# Minibinder mutations against the serine/threonine phosphatase Stp from Bacillota

Target sequence: MKSFGMTDIGRKRKVNQDYLFFSDEPVGCFPNLYIVADGMGGHKAGDKASSYAVNRFVELARKETKELPFLVMERLLNEVNEEVYTLSCKEEQYSGMGTTFVAATVVDGIAYIMNIGDSRLYYFDEKIHQVTMDHSLVEELVRAGELDRAESRNHPQKNIITKAVGVAEDVQPDFFIVDMKENSRILLCSDGLSNMVDDEKLEEILSGEGTEEELAEKCIEEALFYGGLDNIAVVIAQNRNGR

Starting binder sequence: SERREEKKELMRKIDDLMNEFLKNGNVTDEELEKLYKEVLDFLESESSREEFERYYKKFMRVRKKTDDREELKKILERFFKLLKMVVDLVFRRQ

Here is the predicted structure of the unmutated complex.
Amino acid sequence: MKSFGMTDIGRKRKVNQDYLFFSDEPVGCFPNLYIVADGMGGHKAGDKASSYAVNRFVELARKETKELPFLVMERLLNEVNEEVYTLSCKEEQYSGMGTTFVAATVVDGIAYIMNIGDSRLYYFDEKIHQVTMDHSLVEELVRAGELDRAESRNHPQKNIITKAVGVAEDVQPDFFIVDMKENSRILLCSDGLSNMVDDEKLEEILSGEGTEEELAEKCIEEALFYGGLDNIAVVIAQNRNGR
Amino acid sequence: SERREEKKELMRKIDDLMNEFLKNGNVTDEELEKLYKEVLDFLESESSREEFERYYKKFMRVRKKTDDREELKKILERFFKLLKMVVDLVFRRQ
């Protein structure tokens, strides 16, 4: 695996409440680990939620020796969720804080993916597609047949999420598996990218020549070009036979 | 090929119980426990069994706490999806 992660505060926000982690080197039982989290809550509460969740998850992961990656991911997220939820209930400054959490580890060319919230993981192999399903009001409306998927991107309530880390005692993330082809890529991102840059443009970027760093820079640049309305976080990882 | 046949049979049992639930809107604790034990026996390592057992205990607690019918349906659908993912993962790792 070869990866790069990048975040930008954007043009409108005064605090960056997005947080990320990326490692092509082992993190405990994970041969690699890629995470994006989008924090929510007023006055640095969201920054605390995302940074705490990611850093604590990684800390716990370093101690793991078990071999079912997505069940370990789920258990670690539950532990992190309990800690964030406890903080949000006991400290007024953190009331209502939470974060999205999208994570991946790639084992023998198989990506194991966990998601809660409306941050996303995309898979690219000549074409791009969103692997994760947003935990959002508009996604629920589309699944119920009450909204056309083509209309969801511009829906007035597109930013309303239905699940996050730290908002309830229990967390129920979604899991996905992708068989990654040689040289294919995954893209993890917060909605600061996906709300500004549509899938066709993301596909164009990921199909271009360049390092993961150069492609991540292009993603940030496009999000800023189209308005930079929110914090932006991206992690791009390519499936390579590594040394 | 014995592991392949075991996988196919277990996947079929998961699908059958899921389809019964979708059709009838109900599944018993006994049916869930039976399926859980079959998946548990399919797992190859003690650490995988411990991890799966922890997950199942959480699932049962959340299920019993859930009064809302639509939320309960989502919880059960997620559980059946996860069972299939566990069986598929273990088979791929041989």

All structures and changes in binding described here are computed predictions, and none has been checked by experiment.

## Round 1: K58R+K81F

In the starting binder, Lys58 on helix 3 forms a salt bridge with target Glu74 and hydrogen bonds to Asn78 and the Val171 backbone. Binder Lys81, on helix 4, hydrogen bonds to the backbone of target Phe175. Predicted binding is improved, and this variant becomes the running best. Arg58 keeps the salt bridge and rests against target Arg75 and Asn78, while Phe81 meets target Phe70, Phe175 and Phe176. An aromatic ring plausibly suits this hydrophobic cluster better than lysine, although either mutation could be responsible.

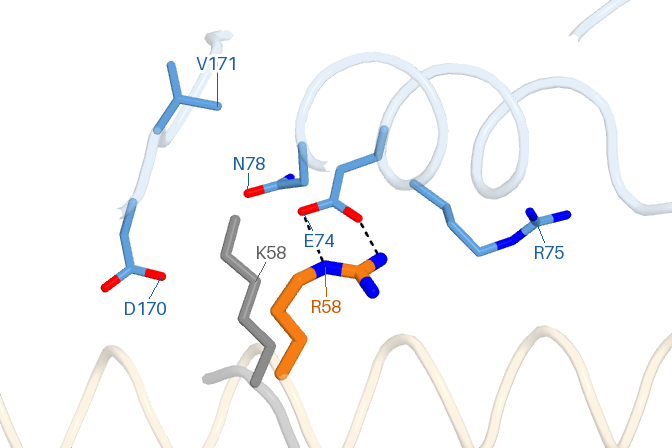
K58R near target Glu74, Arg75, Asn78, Asp170 and Val171, with the old side chain gray, the new one orange and target residues blue. Dashes in these pictures mark polar contacts in a single prediction; the text goes by what most predictions agree on, which may be fewer bonds.

## Round 2: S48N+M85Q

Binder Ser48, on helix 3, touches target Leu68, and Met85, on helix 4, lies against target Phe70 and Ile177. The pair is predicted to bind much better and is carried forward. Both new residues keep the same partners. Elsewhere, binder Ser47 gains a hydrogen bond to target Lys66, and binder Arg78 settles against target Pro173 and Phe175. The helices may be better seated, but these modest changes do not clearly explain so large a gain.

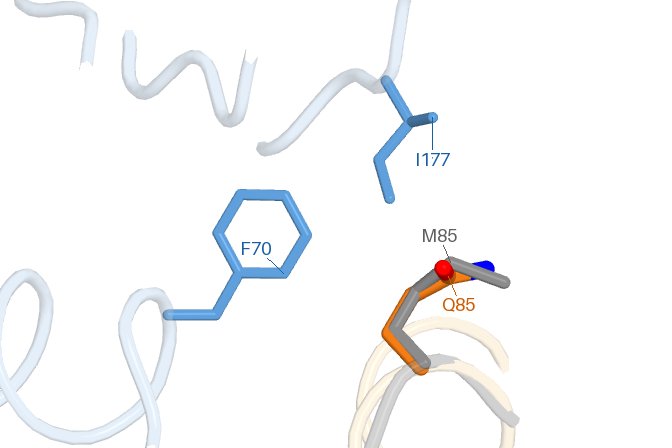
M85Q beside target Phe70 and Ile177.

## Round 3: E50D+R78L

Binder Glu50, on helix 3, pairs with target Lys66. Arg78, on helix 4, sits near target Lys163, lies along Gln172, Pro173 and Phe175, hydrogen bonds to Gln172 and the Pro173 backbone, and forms a salt bridge with Asp174. Predicted binding is greatly reduced, so both mutations are dropped. The variant cannot be placed reliably on the target. Leucine cannot make arginine's polar bonds, and the shorter aspartate may fail to reach Lys66; either could contribute.

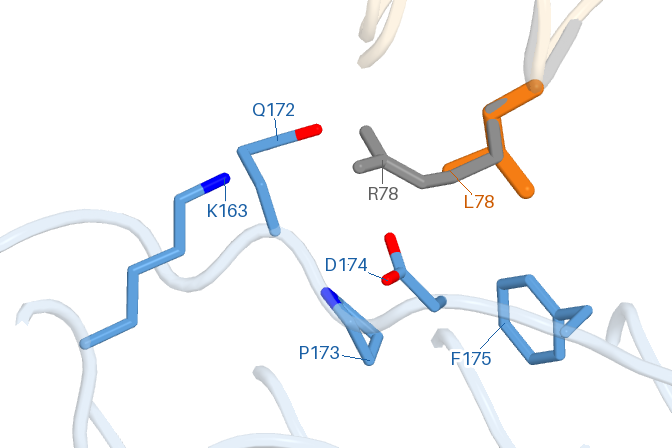
R78L overlaid on the earlier design's pose, with target Lys163, Gln172, Pro173, Asp174 and Phe175.

## Round 4: K74H

Binder Lys74, on helix 4, sits close to the similarly charged target Arg143. With histidine here, predicted binding is essentially unchanged, and the running best stands. His74 only grazes Arg143, suggesting that any repulsion at this peripheral spot costs little.

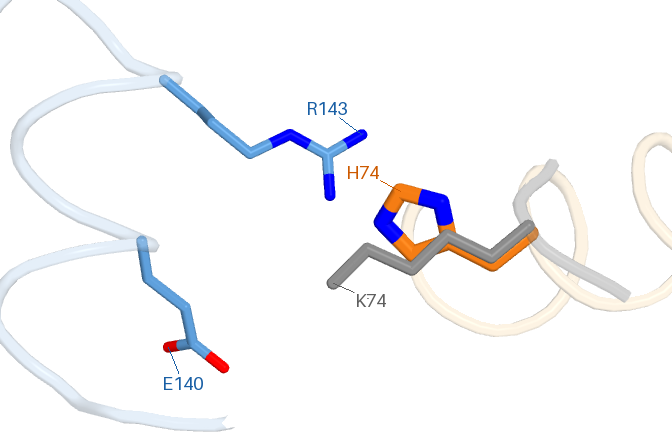
K74H with target Glu140 and Arg143.

## Round 5: V86D+L89I

On binder helix 4, Val86 contacts target Leu71, and Leu89 contacts target Leu68 and Pro69. This variant is predicted to bind much worse and is discarded. Asp86 hydrogen bonds to the backbone of target Phe70 and Leu71 but lies against Leu68 and Phe70, while Ile89 touches target Pro69, Val107 and Tyr112. The binder's polar bonds to target Lys66 disappear. Stripping water from a carboxylate among hydrophobic residues may cost more than the new hydrogen bonds return, though Ile89 could share the blame.

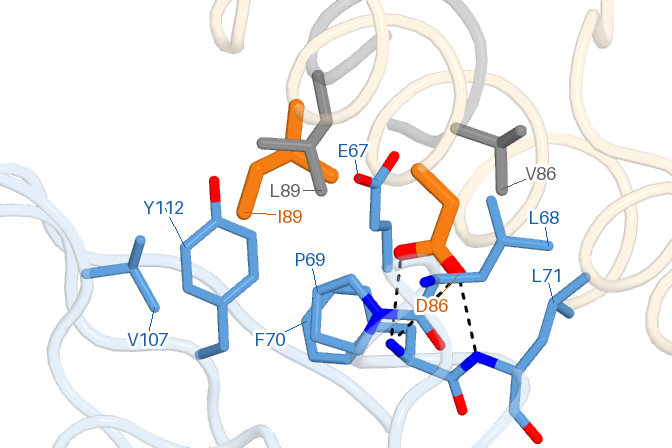
L89I and V86D among target Glu67, Leu68, Pro69, Phe70, Leu71, Val107 and Tyr112.

## Round 6: N48V+V90L

Binder Asn48 rests on target Leu68, which Val90 on helix 4 only brushes. The result is a large reduction in predicted binding, and neither mutation is kept. No dependable arrangement of the complex emerges, so the cause is uncertain. Branched valine at 48 or a bulkier leucine at 90 might crowd the target's Leu68 loop.

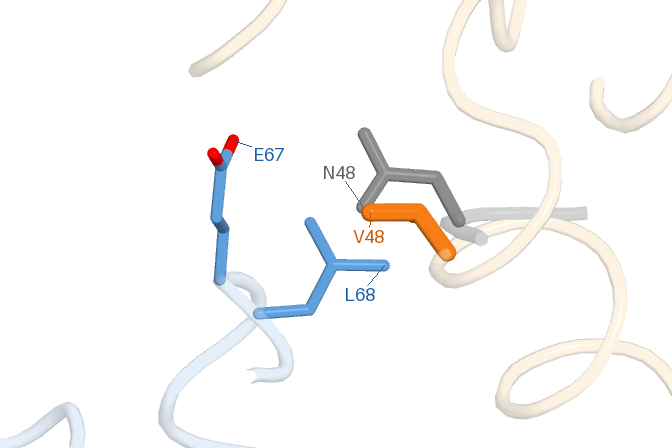
N48V overlaid on the earlier design's pose, with target Glu67 and Leu68.

## Round 7: S47D+L82V

Binder Ser47, on helix 3, hydrogen bonds to target Lys66, and Leu82, on helix 4, lies against target Phe70 and Phe175. The variant is predicted to bind about as well as the running best, which stays in place. Asp47 touches Lys66, while binder Glu50 loses its salt bridge to that lysine. Val82 retains only Phe175. A smaller hydrophobic residue thus seems tolerable at 82, at least alongside Asp47.

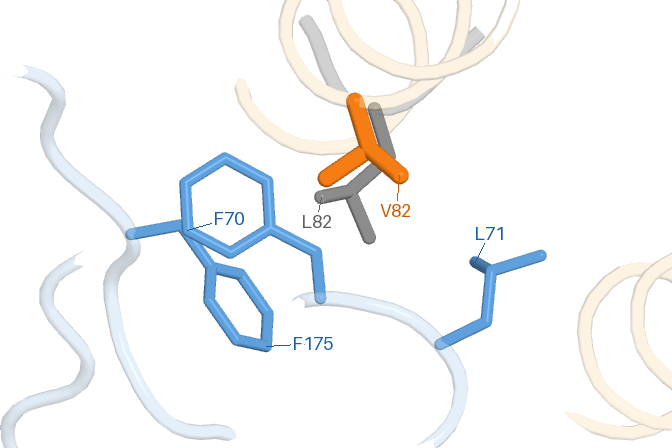
L82V with target Phe70, Leu71 and Phe175.

## Round 8: R58K+L82N

Binder Arg58 pairs with target Glu74 and touches Asn78, while binder Leu82 contacts target Phe70 and Phe175. Predicted binding is sharply reduced, and the pair is set aside. Lys58 lacks the salt bridge, and Asn82 touches target Leu71 in place of the two rings. Binder Tyr55 also loses contact with Glu74. Since lysine made that salt bridge in the starting binder, a polar amide at the hydrophobic position 82 is a likely source of disruption, but its effect is not isolated.

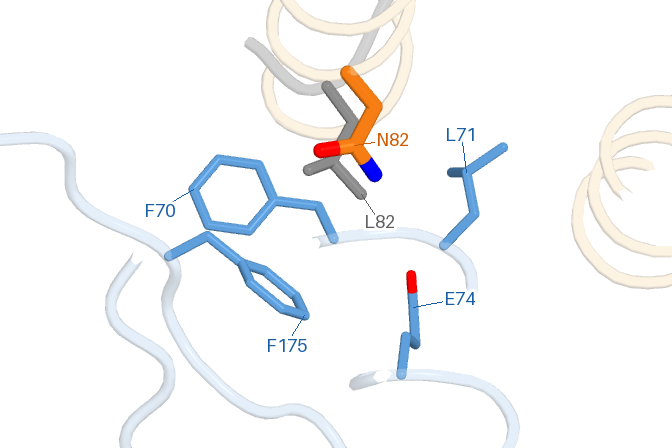
L82N with target Phe70, Leu71, Glu74 and Phe175.

## Round 9: R92I

Near the end of binder helix 4, Arg92 hydrogen bonds to target Tyr112. The isoleucine variant is predicted to bind worse and is not retained. Ile92 makes no lasting contact with the target, and binder Leu89 trades target Leu68 for Tyr112. This position probably benefits from a side chain long enough to reach across the gap.

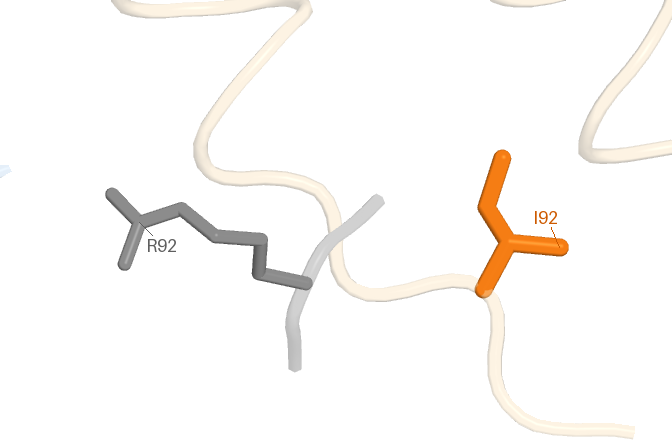
R92I with the old binder overlaid on the new pose and no target residue near enough to draw.

## Round 10: L89F

Binder Leu89 lies against Leu68 and Pro69 in a target loop. Phenylalanine improves predicted binding, giving a new running best. Phe89 keeps both contacts and adds target Glu67 and Tyr112, so the larger ring appears to span the space between the loop and the neighboring strand. Binder Arg92 gives up its hydrogen bond to Tyr112 and touches target Ile110 instead, suggesting that this particular bond is dispensable.

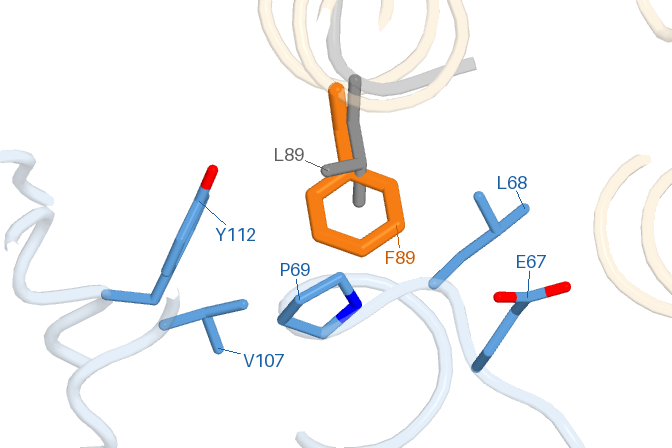
L89F among target Glu67, Leu68, Pro69, Val107 and Tyr112.

## Round 11: E51D+Y55R

On binder helix 3, Glu51 touches target Lys66 and Leu71 and forms a salt bridge with Arg75, while Tyr55 covers target Leu71 and Glu74. Predicted binding is much reduced, leaving the running best as it was. The variant has no well-defined position on the target. Shortening the acid and removing the ring may together weaken the binder's hold on the target helix bearing Leu71 and Arg75.

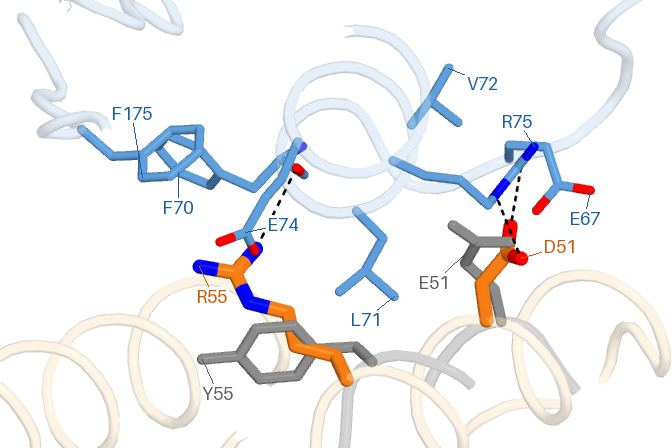
E51D and Y55R with target Glu67, Phe70, Leu71, Val72, Glu74, Arg75 and Phe175.

## Round 12: S47Q+Y55R

Binder Ser47 now only skims target Lys66, and binder Tyr55 rests on target Leu71 and Glu74. This combination is predicted to bind worse and is dropped. Gln47 lightly touches target Thr65 and Lys66. Arg55 keeps both of tyrosine's partners and adds a salt bridge to Glu74, but binder Lys65 and Arg78 lose theirs to target Asp170 and Asp174. A flexible, charged chain may cover Leu71 less well than a ring, even with a favorable charge partner nearby.

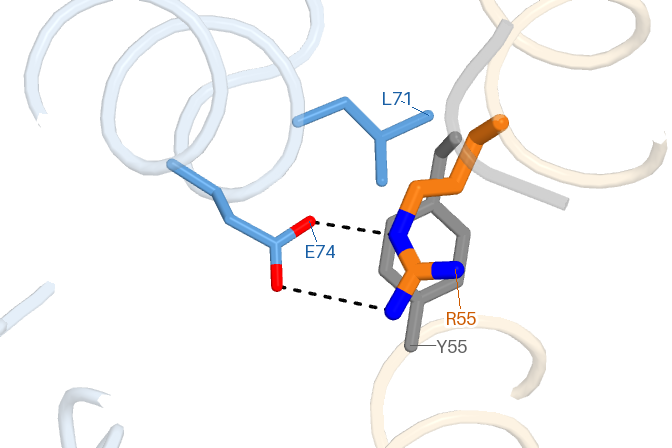
Y55R beside target Leu71 and Glu74.

## Round 13: R54D+R78Q

Binder Arg54, on helix 3, lies against target Arg75 despite their shared charge. Binder Arg78 contacts the target from Gln172 through Phe175 and sits near Lys163. There is no appreciable change in predicted binding, so the running best is kept. Asp54 scarcely reaches Arg75, and the charge reversal yields no salt bridge. Gln78 retains the Pro173 backbone hydrogen bond and the Phe175 contact, which may be what matters most at this position.

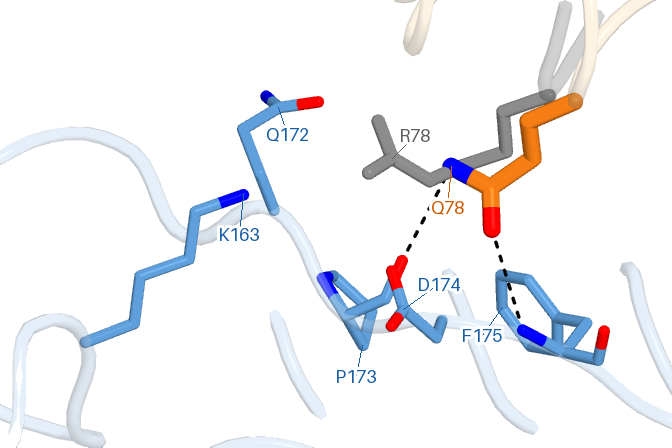
R78Q with target Lys163, Gln172, Pro173, Asp174 and Phe175.

## Round 14: L35A

Leu35, on binder helix 2, has no persistent contact with the target. Predicted binding is unchanged to any clear degree, and the mutation is not adopted. Ala35 likewise stays out of the interface, which probably explains the lack of effect.

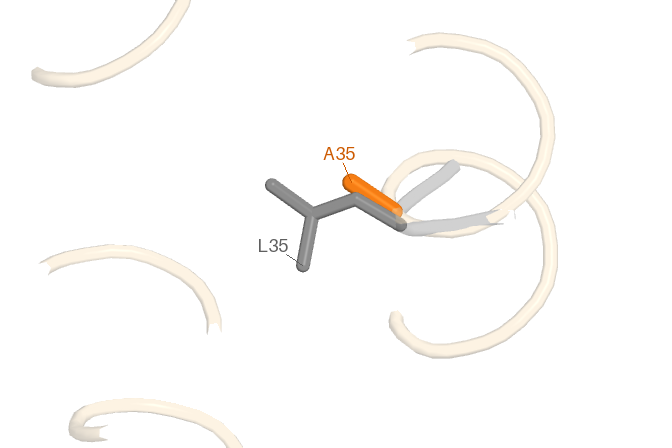
L35A, with no target residue near enough to draw.

## Round 15: Y55Q+R92Q

Binder Tyr55 contacts target Leu71 and Glu74, and binder Arg92 contacts target Ile110. With two glutamines, the binder is predicted to bind far worse, and both are rejected. Its placement on the target becomes uncertain. Losing tyrosine's broad surface and arginine's reach would fit the earlier results at these positions, although their shares cannot be separated.

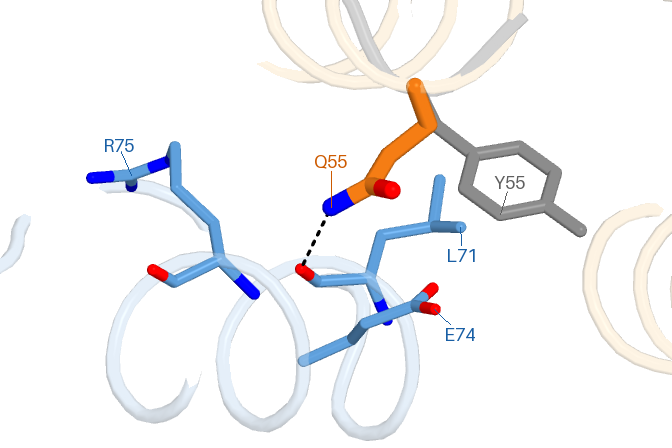
Y55Q with target Leu71, Glu74 and Arg75.

## Round 16: N48W+R78F

Binder Asn48 touches target Leu68, while binder Arg78 makes polar bonds to target Gln172, Pro173 and Asp174 and rests on Phe175. Predicted binding is strongly reduced, and the running best remains. Trp48 still meets Leu68, but Phe78 keeps only Phe175. Binder Phe81 and Leu82 lose target Phe176 and Phe175, respectively, and binder Glu50 loses its salt bridge. Phenylalanine cannot hydrogen bond to the target backbone, and either bulky ring could disturb the neighboring contacts.

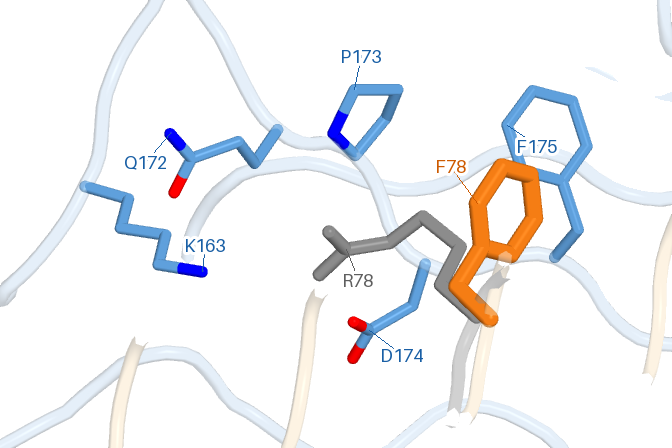
R78F with target Lys163, Gln172, Pro173, Asp174 and Phe175.

## Round 17: S47Q+K65Y

On binder helix 3, Ser47 makes slight contact with target Lys66, and Lys65 pairs with target Asp170. Predicted binding is about the same, and neither mutation is carried forward. Gln47 brushes target Thr65 and Lys66, while Tyr65 finds no stable partner. Binder Arg58 takes over the Asp170 salt bridge and adds hydrogen bonds to target Asn78 and the Val171 backbone, perhaps compensating. The apparent tolerance of Gln47 points to Y55R as the likelier cause of the loss in round 12.

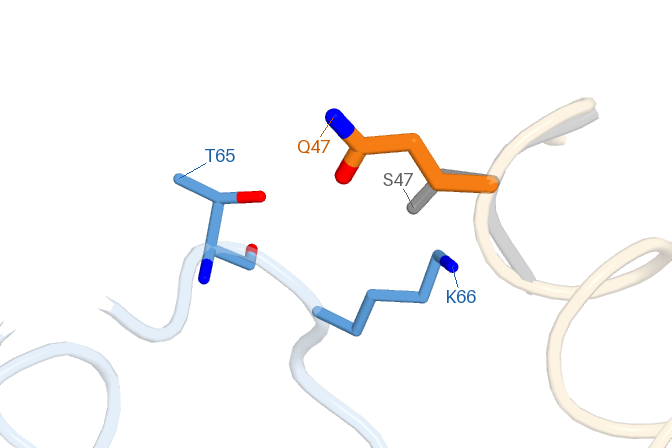
S47Q beside target Thr65 and Lys66.

## Round 18: R78Q

Binder Arg78 contacts target Gln172 through Phe175, including the Asp174 salt bridge and the Pro173 backbone hydrogen bond. Glutamine alone leaves predicted binding effectively unchanged, so arginine stays. Gln78 lies against target Phe175 and hydrogen bonds to the backbone of both Pro173 and Phe175. Backbone bonding therefore seems sufficient without the charge, consistent with the poor predictions for the pairs containing leucine or phenylalanine here.

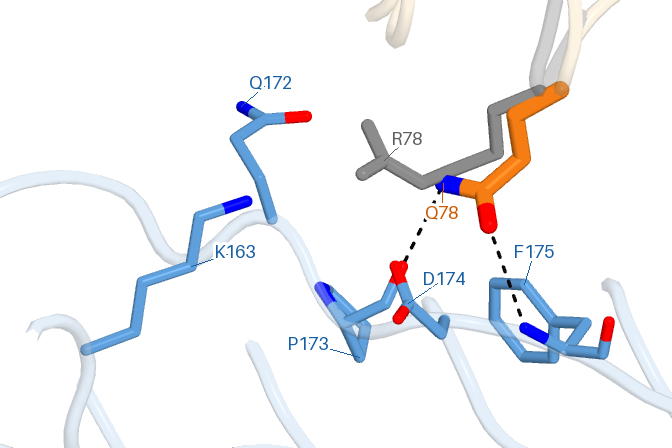
The single mutation R78Q with target Lys163, Gln172, Pro173, Asp174 and Phe175.

## Final design and what the predictions favor

The best design overall comes from round 10 and carries S48N+K58R+K81F+M85Q+L89F. It is predicted to bind much better than the starting binder, with a confidently modelled interface.

Final binder sequence: SERREEKKELMRKIDDLMNEFLKNGNVTDEELEKLYKEVLDFLESESNREEFERYYKRFMRVRKKTDDREELKKILERFFFLLKQVVDFVFRRQ

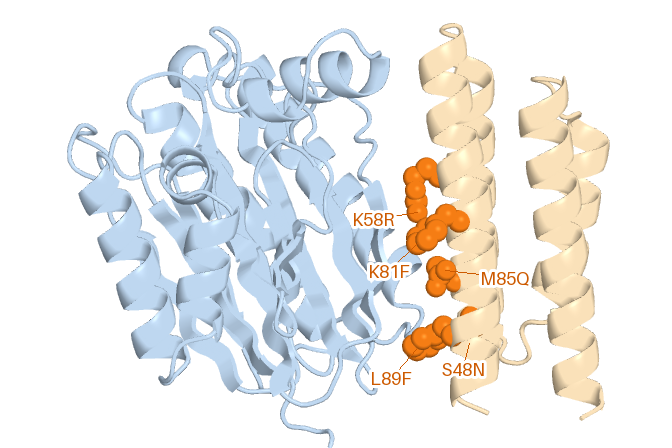
The final complex, with the target pale blue, the binder pale orange and side chains that differ from the start as orange spheres.

The predictions favor a binder whose helix 4 covers the target's hydrophobic surface around Leu68, Pro69, Phe70, Leu71, Tyr112 and Phe175 through Ile177. Phenylalanine at binder position 89 is the only gain traced to a single mutation. Phe81 and Gln85, which each arrived with a second mutation, flank target Phe70, and binder positions 82 and 86 appear to need nonpolar side chains. Position 78 seems to want a long hydrogen bond donor, arginine or glutamine, for the target backbone at Pro173. At 92, arginine is preferred to isoleucine.

On binder helix 3, the favored arrangement places Tyr55 over target Leu71, Glu51 against target Arg75, Arg58 against target Glu74 and a small polar residue, Asn48, beside target Leu68. Binder positions 35, 47, 54, 65 and 74 tolerate the changes tried.

The predictions argue against putting charged or polar groups at binder positions 82 and 86, removing the ring at 55, placing hydrophobic residues at 48 or 78, and shortening the acids at 50 and 51. These cautions all rest on paired mutations, so each is less certain than the outcome for its pair.